Nanobody designs against a YwqK family antitoxin

The target was the toxin-antitoxin system YwqK family antitoxin from Pedobacter frigiditerrae.

Target sequence: MLKYSFYIFLLITLFVLQACKHEKSDYLKIIKNVPVNHVNADSWDFKNVADTIYYKDKRFSGIQFALYPSGDTAFIKPCYAGLQEGISKTWYPNKQLADERLYISGKKEGVHKGWWPDGKLKFTYEFDNDEFNGVIKEWYNTGNPFKEFHMVKGYEEGSQKMWWINGKTKANYIIKNGRRYGLLGTKNCINVADSVFISR

Starting nanobody, numbered sequentially like the target: QVQLVESGGALVQPGGSLRLSCAASGFGGVMLIMRWYRQAPGKEREWVAGMKYTKGEKSYEDSVKGRFTISRDDARNTVYLQMNSLKPEDTAVYYCNVRGFPDYWGQGTQVTVSS

Structure prediction before any mutation:
């Protein structure tokens, strides 16, 4: 009896570990091979039709980029068949990375990050198919926390926290099944039907 | 936030001239191309002229080449459209546009060419 329970436990453990490792590699498997041809975004031959990028009347595949007047890179935007594909990056004029975003077939996916001009973290977002899905974190330019929201398929669900720049609690509530429970600002047990749902 | 405000639209006689202005403010992002569009009653909005932000290369729609000139004054953050030899078919609402990330539009200014 003990031997069989041990084998069953090992099999279950191995299966769970393998399932967890596949999530990150699934994004890498579905990112298309973007051609390495670089085209300046100021080219007259670019045209946007809705969210689709055309170059010389064809859906663009390649790396669209832009420069500051200094010649420094302002952004890179990998594209496949007219849609953003892979990691897009933007920079401030001081060459500090401003944000880093993942797209798959034009949809926001995975973890997106942004920074203040001095390199302090500004935000981290988690997306699934263009919708917030996971944790939203934002910081003041001082490095102090501003927001930590939990999101499921574009809606608040679970713990939602905000702080003033001095670190005092601004909001601390829970969304469960579309209902809000907890503190808003300095008051206890506020049920606020309209005021707290975050649009993206 | 970027704001674009057009001005200078008026009623003029055929053969006359106008200069449109587009005052830009709130640029914190990347600007790529400054453009003018127009929309006549019952028609789709059409591109008229453009100028690249970094190097100033200009391009014009065929029907306005030689008559219209796009220019800018960086000190005033203003884009101009000088329109000469105006024709009744130039009658439209003229829109300023900045292609950036994203595109930005003004509210438009009316140009009427009629005798």
């Amino acid at each position: 009896m003990l031997k069989y329970s041990f084998y069953i436990f090992l099999l279950i453990t191995l299966f769970v570990l393998q399932a967890c490792k596949h999530e990150k590699s699934d994004y890498l498997k579905i990112i298309k091979n973007v051609p390495v041809n670089h085209v300046n975004a100021d080219s007259w031959d670019f045209k946007n039709v809705a969210d689709t990028i055309y170059y010389k009347d064809k859906r663009f595949s390649g790396i669209q980029f832009a420069l500051y007047p200094s010649g420094d890179t302002a952004f890179i935007k990998p594209c496949y068949a007219g849609l953003q594909e892979g990691i897009s990056k933007t920079w401030y004029p001081n060459k500090q990375l401003a944000d880093e975003r993942l797209y798959i077939s034009g949809k926001k996916e995975g973890v997106h990050k942004g920074w203040w001009p001095d390199g302090k973290l500004k935000f981290t977002y988690e997306f699934d198919n263009d919708e917030f899905n996971g944790v939203i974190k934002e910081w003041y330019n001082t490095g102090n926390p501003f927001k930590e929201f939990h999101m499921v398929k574009g809606y608040e669900e679970g713990s939602q926290k905000m702080w003033w720049i001095n670190g005092k609690t601004k909001a601390n509530y829970i969304i469960k099944n579309g209902r809000r429970y907890g503190l808003l600002g300095t008051k206890n047990c506020i049920n606020v039907a309209d005021s707290v749902f975050i649009s993206r | 936030q970027v704001q674009l405000v057009e001005s200078g639209g008026a009623l003029v006689q055929p053969g006359g001239s106008l200069r449109l202005s587009c005052a830009a403010s709130g640029f914190g992002g990347v600007m790529l191309i400054m453009r003018w569009y127009r929309q006549a009653p019952g028609k789709e909005r059409e591109w008229v002229a453009g100028m690249k932000y970094t190097k100033g290369e200009k391009s014009y729609e065929d029907s306005v080449k030689g008559r219209f000139t796009i220019s800018r004054d960086d000190a005033r953050n203003t884009v101009y459209l000088q329109m000469n030899s105006l024709k009744p078919e130039d009658t439209a609402v003229y829109y300023c546009n900045v292609r950036g990330f994203p595109d930005y539009w003004g509210q438009g200014t009316q140009v009427t060419v009629s005798s």

All structures and outcomes here are predictions, with no binding measurements behind them.

1. The first mutant combined Leu32Phe in CDR1 with Arg99Lys in CDR3. Leu32 had rested against target Ala41 and Asp42, while Arg99 hydrogen-bonded to the target backbone at Ala41, Ser43 and Phe46. It ranked far worse than the start, with no reliable pose. Lysine keeps the charge but may not reproduce arginine's spread of hydrogen bonds, and phenylalanine may have been too bulky.

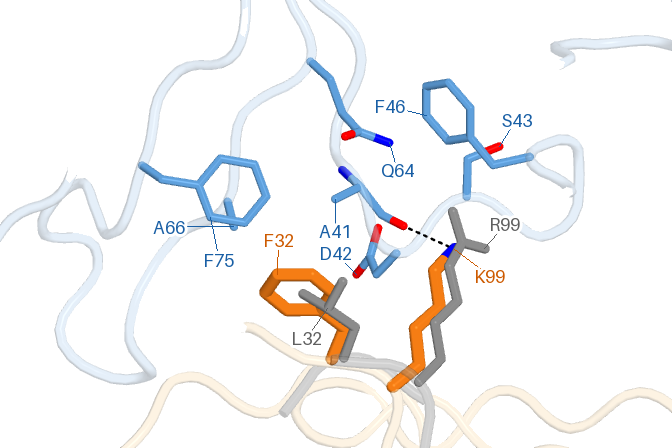
Leu32Phe and Arg99Lys near target Ala41, Ser43 and Phe46, with old side chains gray, new ones orange and target residues blue. Only one of the repeated predictions is pictured each time, with dashes for its possible hydrogen bonds; the text goes by what most predictions agree on, which may be fewer bonds.

2. Gly50Ala and Thr54Gln altered CDR2, where Gly50 had grazed target Trp44 and Thr54 had brushed target Asp42, Leu67 and Pro69. The mutant ranked better and became the working design. Ala50 now sat against Trp44, Gln54 against Leu67, and binder Phe101 reached target Gln64. Closer packing at either substituted position may have helped.

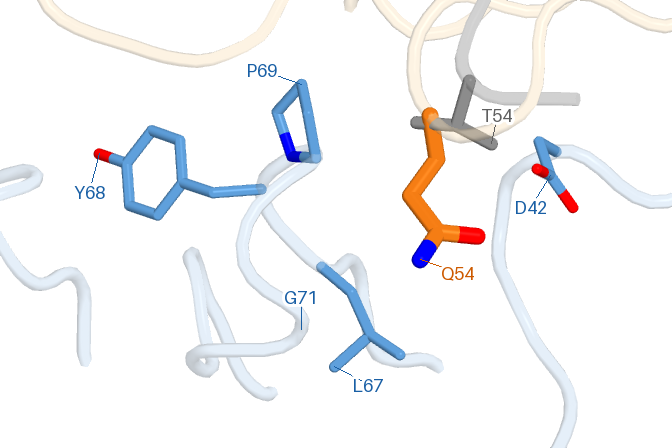
Thr54Gln beside target Asp42, Leu67 and Pro69.

3. Ala50Lys, Ser59Trp and Arg99Ser replaced two neighbors of target Trp44 and the arginine bonded to target Phe46's backbone. The predicted effect was strongly negative, and no pose could be trusted. The larger side chains may have crowded Trp44, while serine lacks arginine's reach.

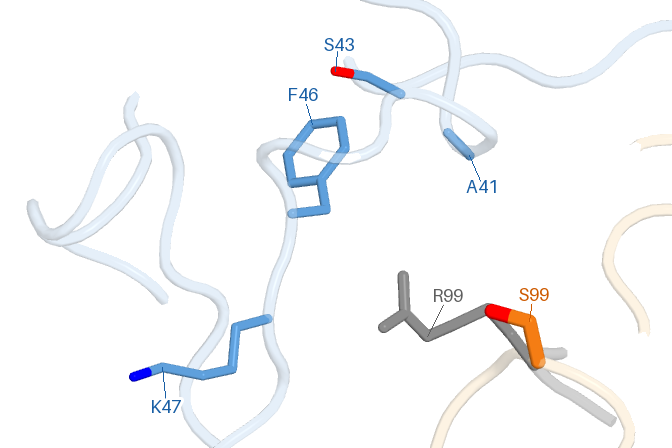
Arg99Ser overlaid on the earlier pose, near target Ala41, Ser43 and Phe46.

4. Next came Leu32Met, Glu57Asp and Phe101Tyr. On the target, Leu32 had touched Ala41 and Phe75, Glu57 had hydrogen-bonded to Trp44, and Phe101 had met Asn48 and Gln64. The mutant ranked worse. Met32 kept the same partners and Tyr101 shifted to target Lys77, but Asp57 lost the hydrogen bond, probably because it is a carbon shorter.

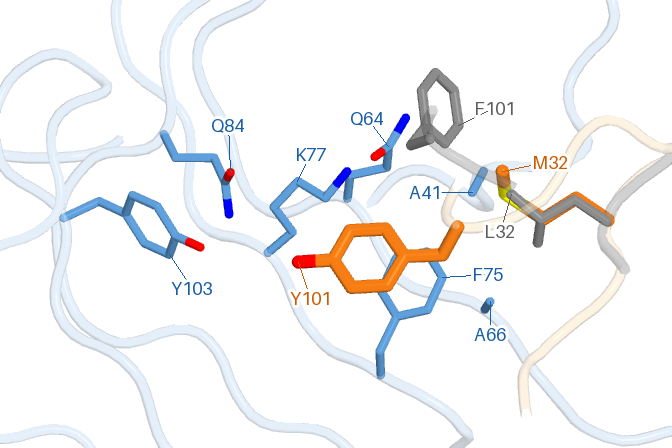
Phe101Tyr and Leu32Met with target Ala41, Gln64, Phe75 and Lys77.

5. Ile33Lys, Glu57Tyr and Arg99Trp were applied together. Ile33 had lain against target Asp42 and Trp44, Glu57 had bonded to Trp44, and Arg99 to the target backbone at Phe46. This set was computed to be highly unfavorable and gave no dependable pose. Aromatic rings were probably poor replacements for two flexible hydrogen-bonding side chains.

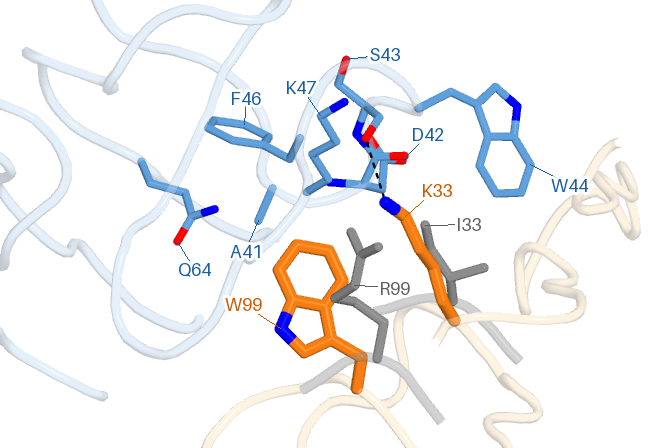
Ile33Lys and Arg99Trp near target Asp42, Trp44 and Phe46.

6. This mutant carried Lys52Ile, Gln54Phe and Phe101Tyr. Lys52 had touched target Trp44 and held target Asp42 by a salt bridge and a backbone hydrogen bond; Gln54 had contacted target Leu67, and Phe101 target Asn48 and Gln64. It ranked far worse, its placement uncertain. Isoleucine can make neither polar interaction with Asp42, a plausible cause.

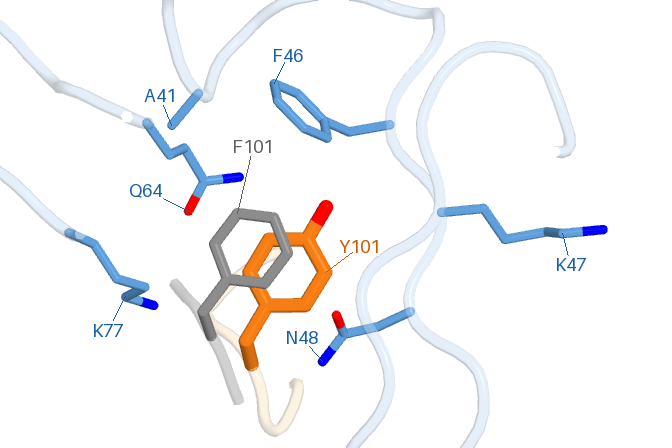
Phe101Tyr overlaid on the earlier pose, near target Asn48, Gln64 and Lys77.

7. Val30Pro changed a CDR1 residue lying against target Tyr68, Ala74 and Phe75, while Lys52Leu and Gln54Leu replaced the partners of target Asp42 and Leu67. The combination was expected to reduce affinity sharply, and no credible complex emerged. Losing Lys52's charged, hydrogen-bonding tip was again a suspect, though it was not isolated.

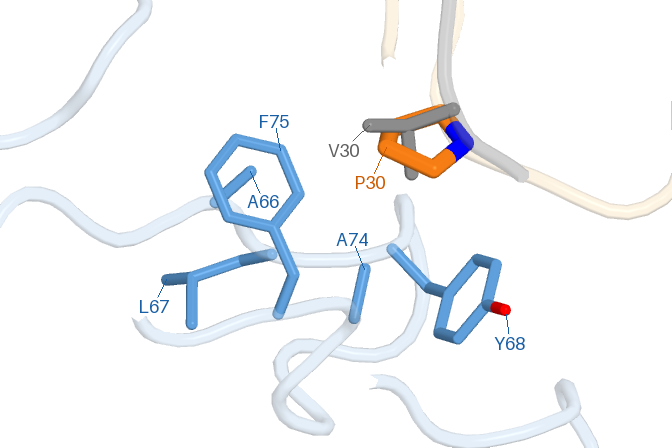
Val30Pro beside target Tyr68, Ala74 and Phe75.

8. Leu32Ile, Tyr53Val and Glu57Ser affected contacts with target Ala41 and Phe75, Tyr68 and Pro69, and Trp44, respectively. The predicted effect was strongly negative, leaving the pose unresolved. Valine and serine may have been too short to reach those partners, and isoleucine's branching may have fitted poorly.

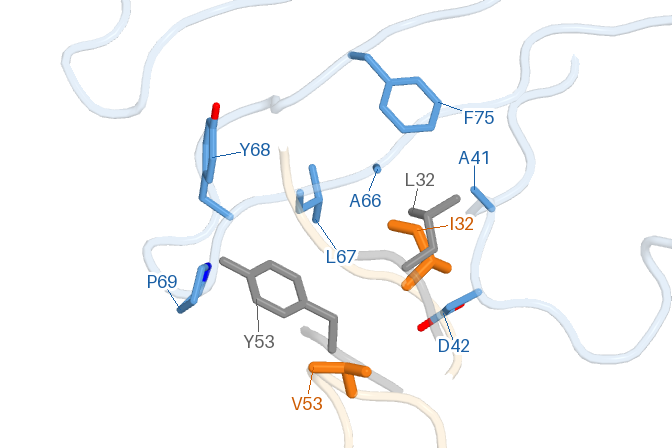
Leu32Ile and Tyr53Val with target Ala41, Tyr68, Pro69 and Phe75.

9. Tyr53Trp enlarged the ring beside target Tyr68 and Pro69, and Phe101Val removed the one beside target Asn48 and Gln64. The mutant ranked far worse and docked differently. Trp53 had no lasting contact, while Val101 lay against target Phe75, Lys77 and Ser88. Either size change could have unsettled the original fit.

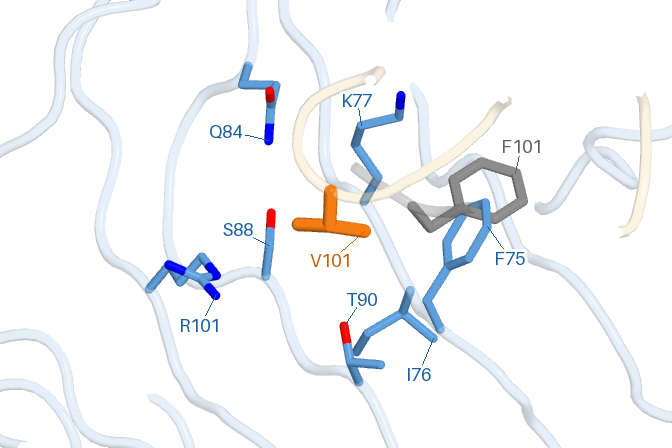
Phe101Val near target Phe75, Lys77 and Ser88, with the old binder overlaid on the new pose.

10. Ile33Thr, Ala50Leu and Glu57Gly all altered neighbors of target Trp44, with Ile33 also having touched target Asp42. They were computed to be very unfavorable, and the nanobody found no convincing position. Trp44 plausibly lost nonpolar cover and its hydrogen-bond partner while being crowded by leucine.

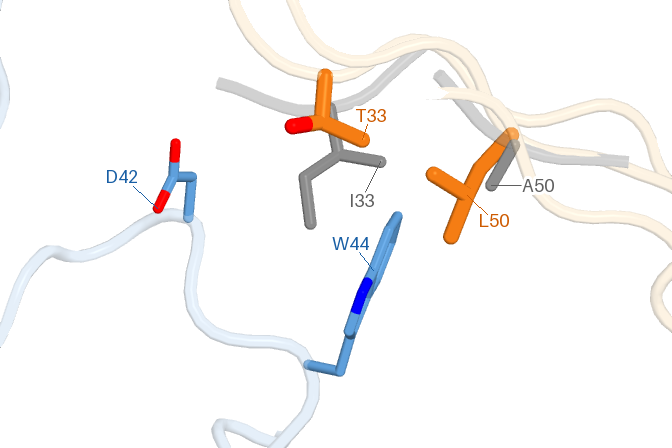
Ile33Thr and Ala50Leu overlaid on the earlier pose, beside target Asp42 and Trp44.

11. Val30Ile, Gln54Ile and Pro102Asn followed. Val30 had touched target Tyr68, Ala74 and Phe75, Gln54 target Leu67, and Pro102 nothing consistently. Expected to enhance affinity, this mutant became the working design. Ile30 kept those partners, Ile54 moved to target Pro69, and Asn102 grazed target Lys77. Binder Leu32 gained target Ala66, and binder Phe101 gained Phe75 and a backbone hydrogen bond to Lys77. These gains apparently outweighed the loss of Lys52's salt bridge and of the Tyr53 and Phe101 contacts with target Pro69 and Asn48, respectively.

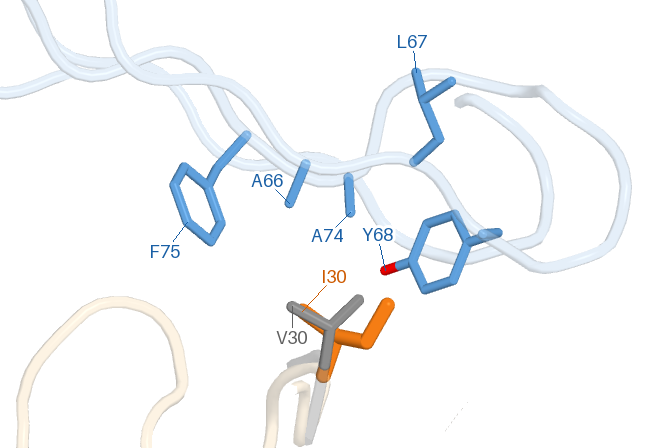
Val30Ile among target Ala66, Tyr68, Ala74 and Phe75.

12. Ile33Arg replaced a contact with target Asp42 and Trp44, and Ile54Leu one with target Pro69. The pair ranked worse. Leu54 still met Pro69, while Arg33 formed a salt bridge with Asp42 and bonded to the target backbone at Asp42 and Ser43. However, binder Arg99 lost its bonds to target Ser43 and Phe46, suggesting that the arginines competed for one loop.

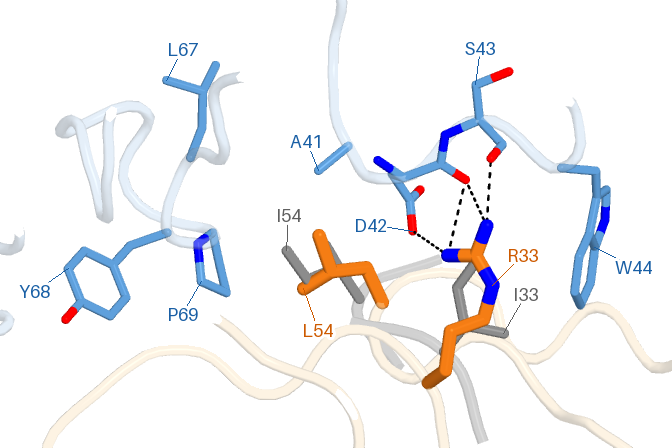
Ile33Arg and Ile54Leu with target Asp42, Ser43, Trp44 and Pro69.

13. Arg99Ser, Phe101Arg and Asp103Ser reworked CDR3. On the target, Arg99 had bonded to the backbone of Ala41, Ser43 and Phe46; Phe101 had contacted Phe75, Lys77, Ser88 and Thr90; and Asp103 had touched Asn48. The predicted effect was negative. Neither serine held a contact. The new arginine hydrogen-bonded to Ser88 and Thr90 and paired with target Asp99, but sat near the like-charged target Arg101, and apparently could not offset the losses.

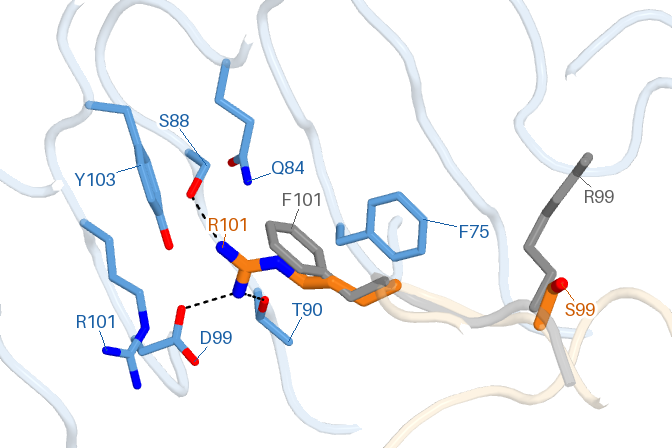
Phe101Arg and Arg99Ser, with target Phe75, Ser88, Thr90, Asp99 and Arg101.

14. Ile33Arg was paired with Lys52Tyr. Both original residues had touched target Trp44; Ile33 also met target Asp42, whose backbone accepted a hydrogen bond from Lys52. The mutant ranked far worse. Both replacements contacted Trp44 but left Asp42. Tyr52 hydrogen-bonded to Trp44, seemingly displacing binder Glu57, and binder Arg99 lost its bond to target Ala41.

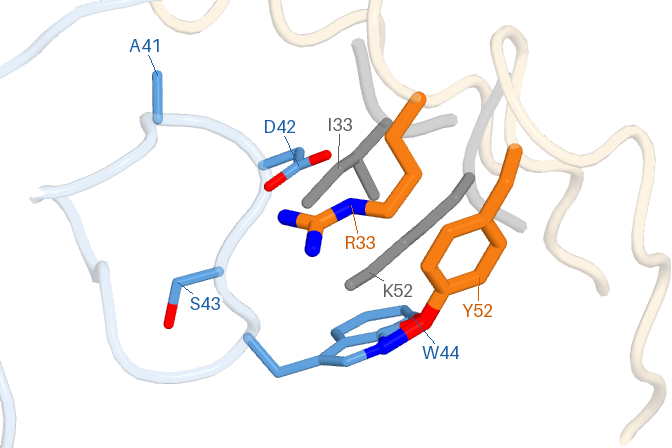
Ile33Arg and Lys52Tyr beside target Asp42 and Trp44.

15. Lys52Tyr, Arg99Asn and Asp103Ser changed the residues engaging target Asp42 and Trp44, the target backbone at Ala41, Ser43 and Phe46, and target Asn48, respectively. The result was computed to be highly unfavorable, without a trustworthy pose. Removing both basic side chains probably left that backbone poorly anchored.

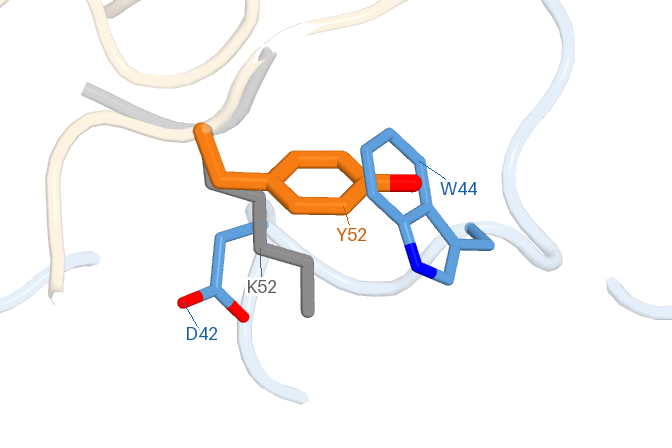
Lys52Tyr overlaid on the earlier pose, near target Asp42 and Trp44.

16. Gly29Leu, Ile30Pro and Ala50Gly came together. Gly29 had made no stable contact, Ile30 had touched target Tyr68, Ala74 and Phe75, and Ala50 target Trp44. The mutant ranked better and became the working design. Leu29 reached Ala74 and target Thr90, Pro30 retained Tyr68 and Ala74, and Gly50 only skimmed Trp44. Binder Leu32 added target Asp42 and binder Asp103 hydrogen-bonded to target Asn48, although binder Phe101 left target Ser88. Leucine's added nonpolar surface may have helped, and proline's acceptance here pointed to the other substitutions in mutant 7.

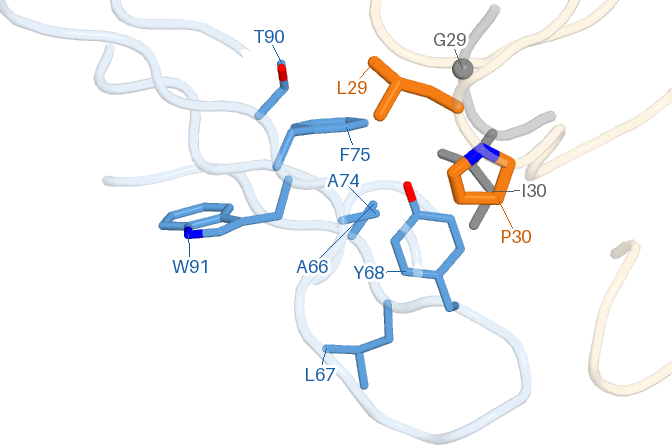
Ile30Pro and Gly29Leu with target Tyr68, Ala74 and Thr90.

17. Ile33Leu, Lys52Arg and Ile54Gln were combined. Ile33 and Lys52 had both engaged target Asp42 and Trp44, and Ile54 target Pro69. The predicted effect was essentially neutral, so the working design stayed. Arg52 kept lysine's contacts and added a salt bridge to Asp42, while Gln54 bonded to target Leu67's backbone. Leu33 lost Asp42 and binder Asp103 lost its bond to target Asn48, perhaps cancelling the gains.

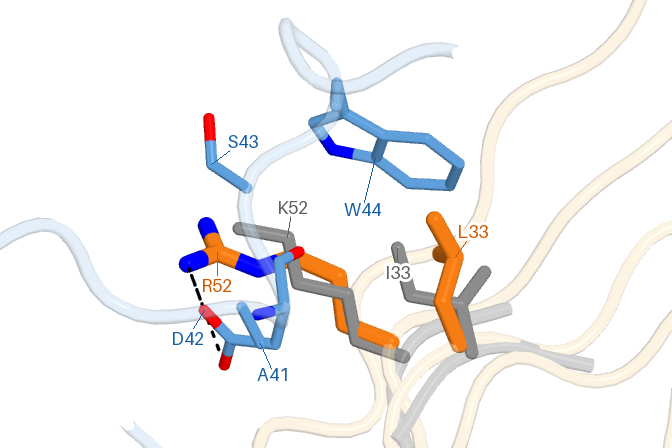
Lys52Arg and Ile33Leu beside target Asp42 and Trp44.

The best design was mutant 16, which ranked far better than the start and had a confidently predicted interface. It carried Gly29Leu, Val30Pro, Thr54Ile and Pro102Asn, with position 50 restored to glycine.

Final sequence: QVQLVESGGALVQPGGSLRLSCAASGFGLPMLIMRWYRQAPGKEREWVAGMKYIKGEKSYEDSVKGRFTISRDDARNTVYLQMNSLKPEDTAVYYCNVRGFNDYWGQGTQVTVSS

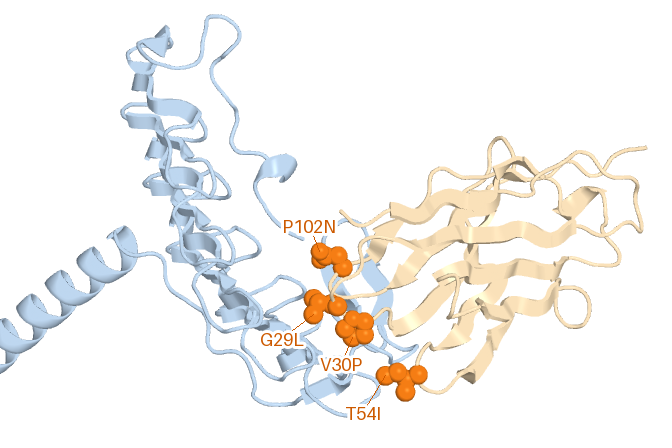
The final complex, with the target pale blue, the binder pale orange and side chains differing from the start as orange spheres.

The predictions favored a firm hold on the target stretch from Ala41 to Phe46, although substitutions always came in groups, so individual preferences remain inferences. On the binder, that meant arginine at 99 for backbone hydrogen bonds, lysine or arginine at 52 for target Asp42, and glutamate at 57 to reach target Trp44. Around Trp44, they favored isoleucine or perhaps leucine at 33, glycine or alanine at 50, and serine at 59.

Elsewhere they favored mostly nonpolar binder residues: Leu29 and Pro30 against target Ala74, Leu32 against target Ala66 and Phe75, and Phe101 against target Phe75, Lys77 and Thr90. Binder Asp103 suited target Asn48, and position 54 accepted isoleucine or glutamine near target Pro69. They argued against bulk at 50 or 59, positive charge at 33, uncharged residues at 52, replacing Tyr53, Glu57 or Arg99, and adding salt bridges at the expense of existing backbone hydrogen bonds.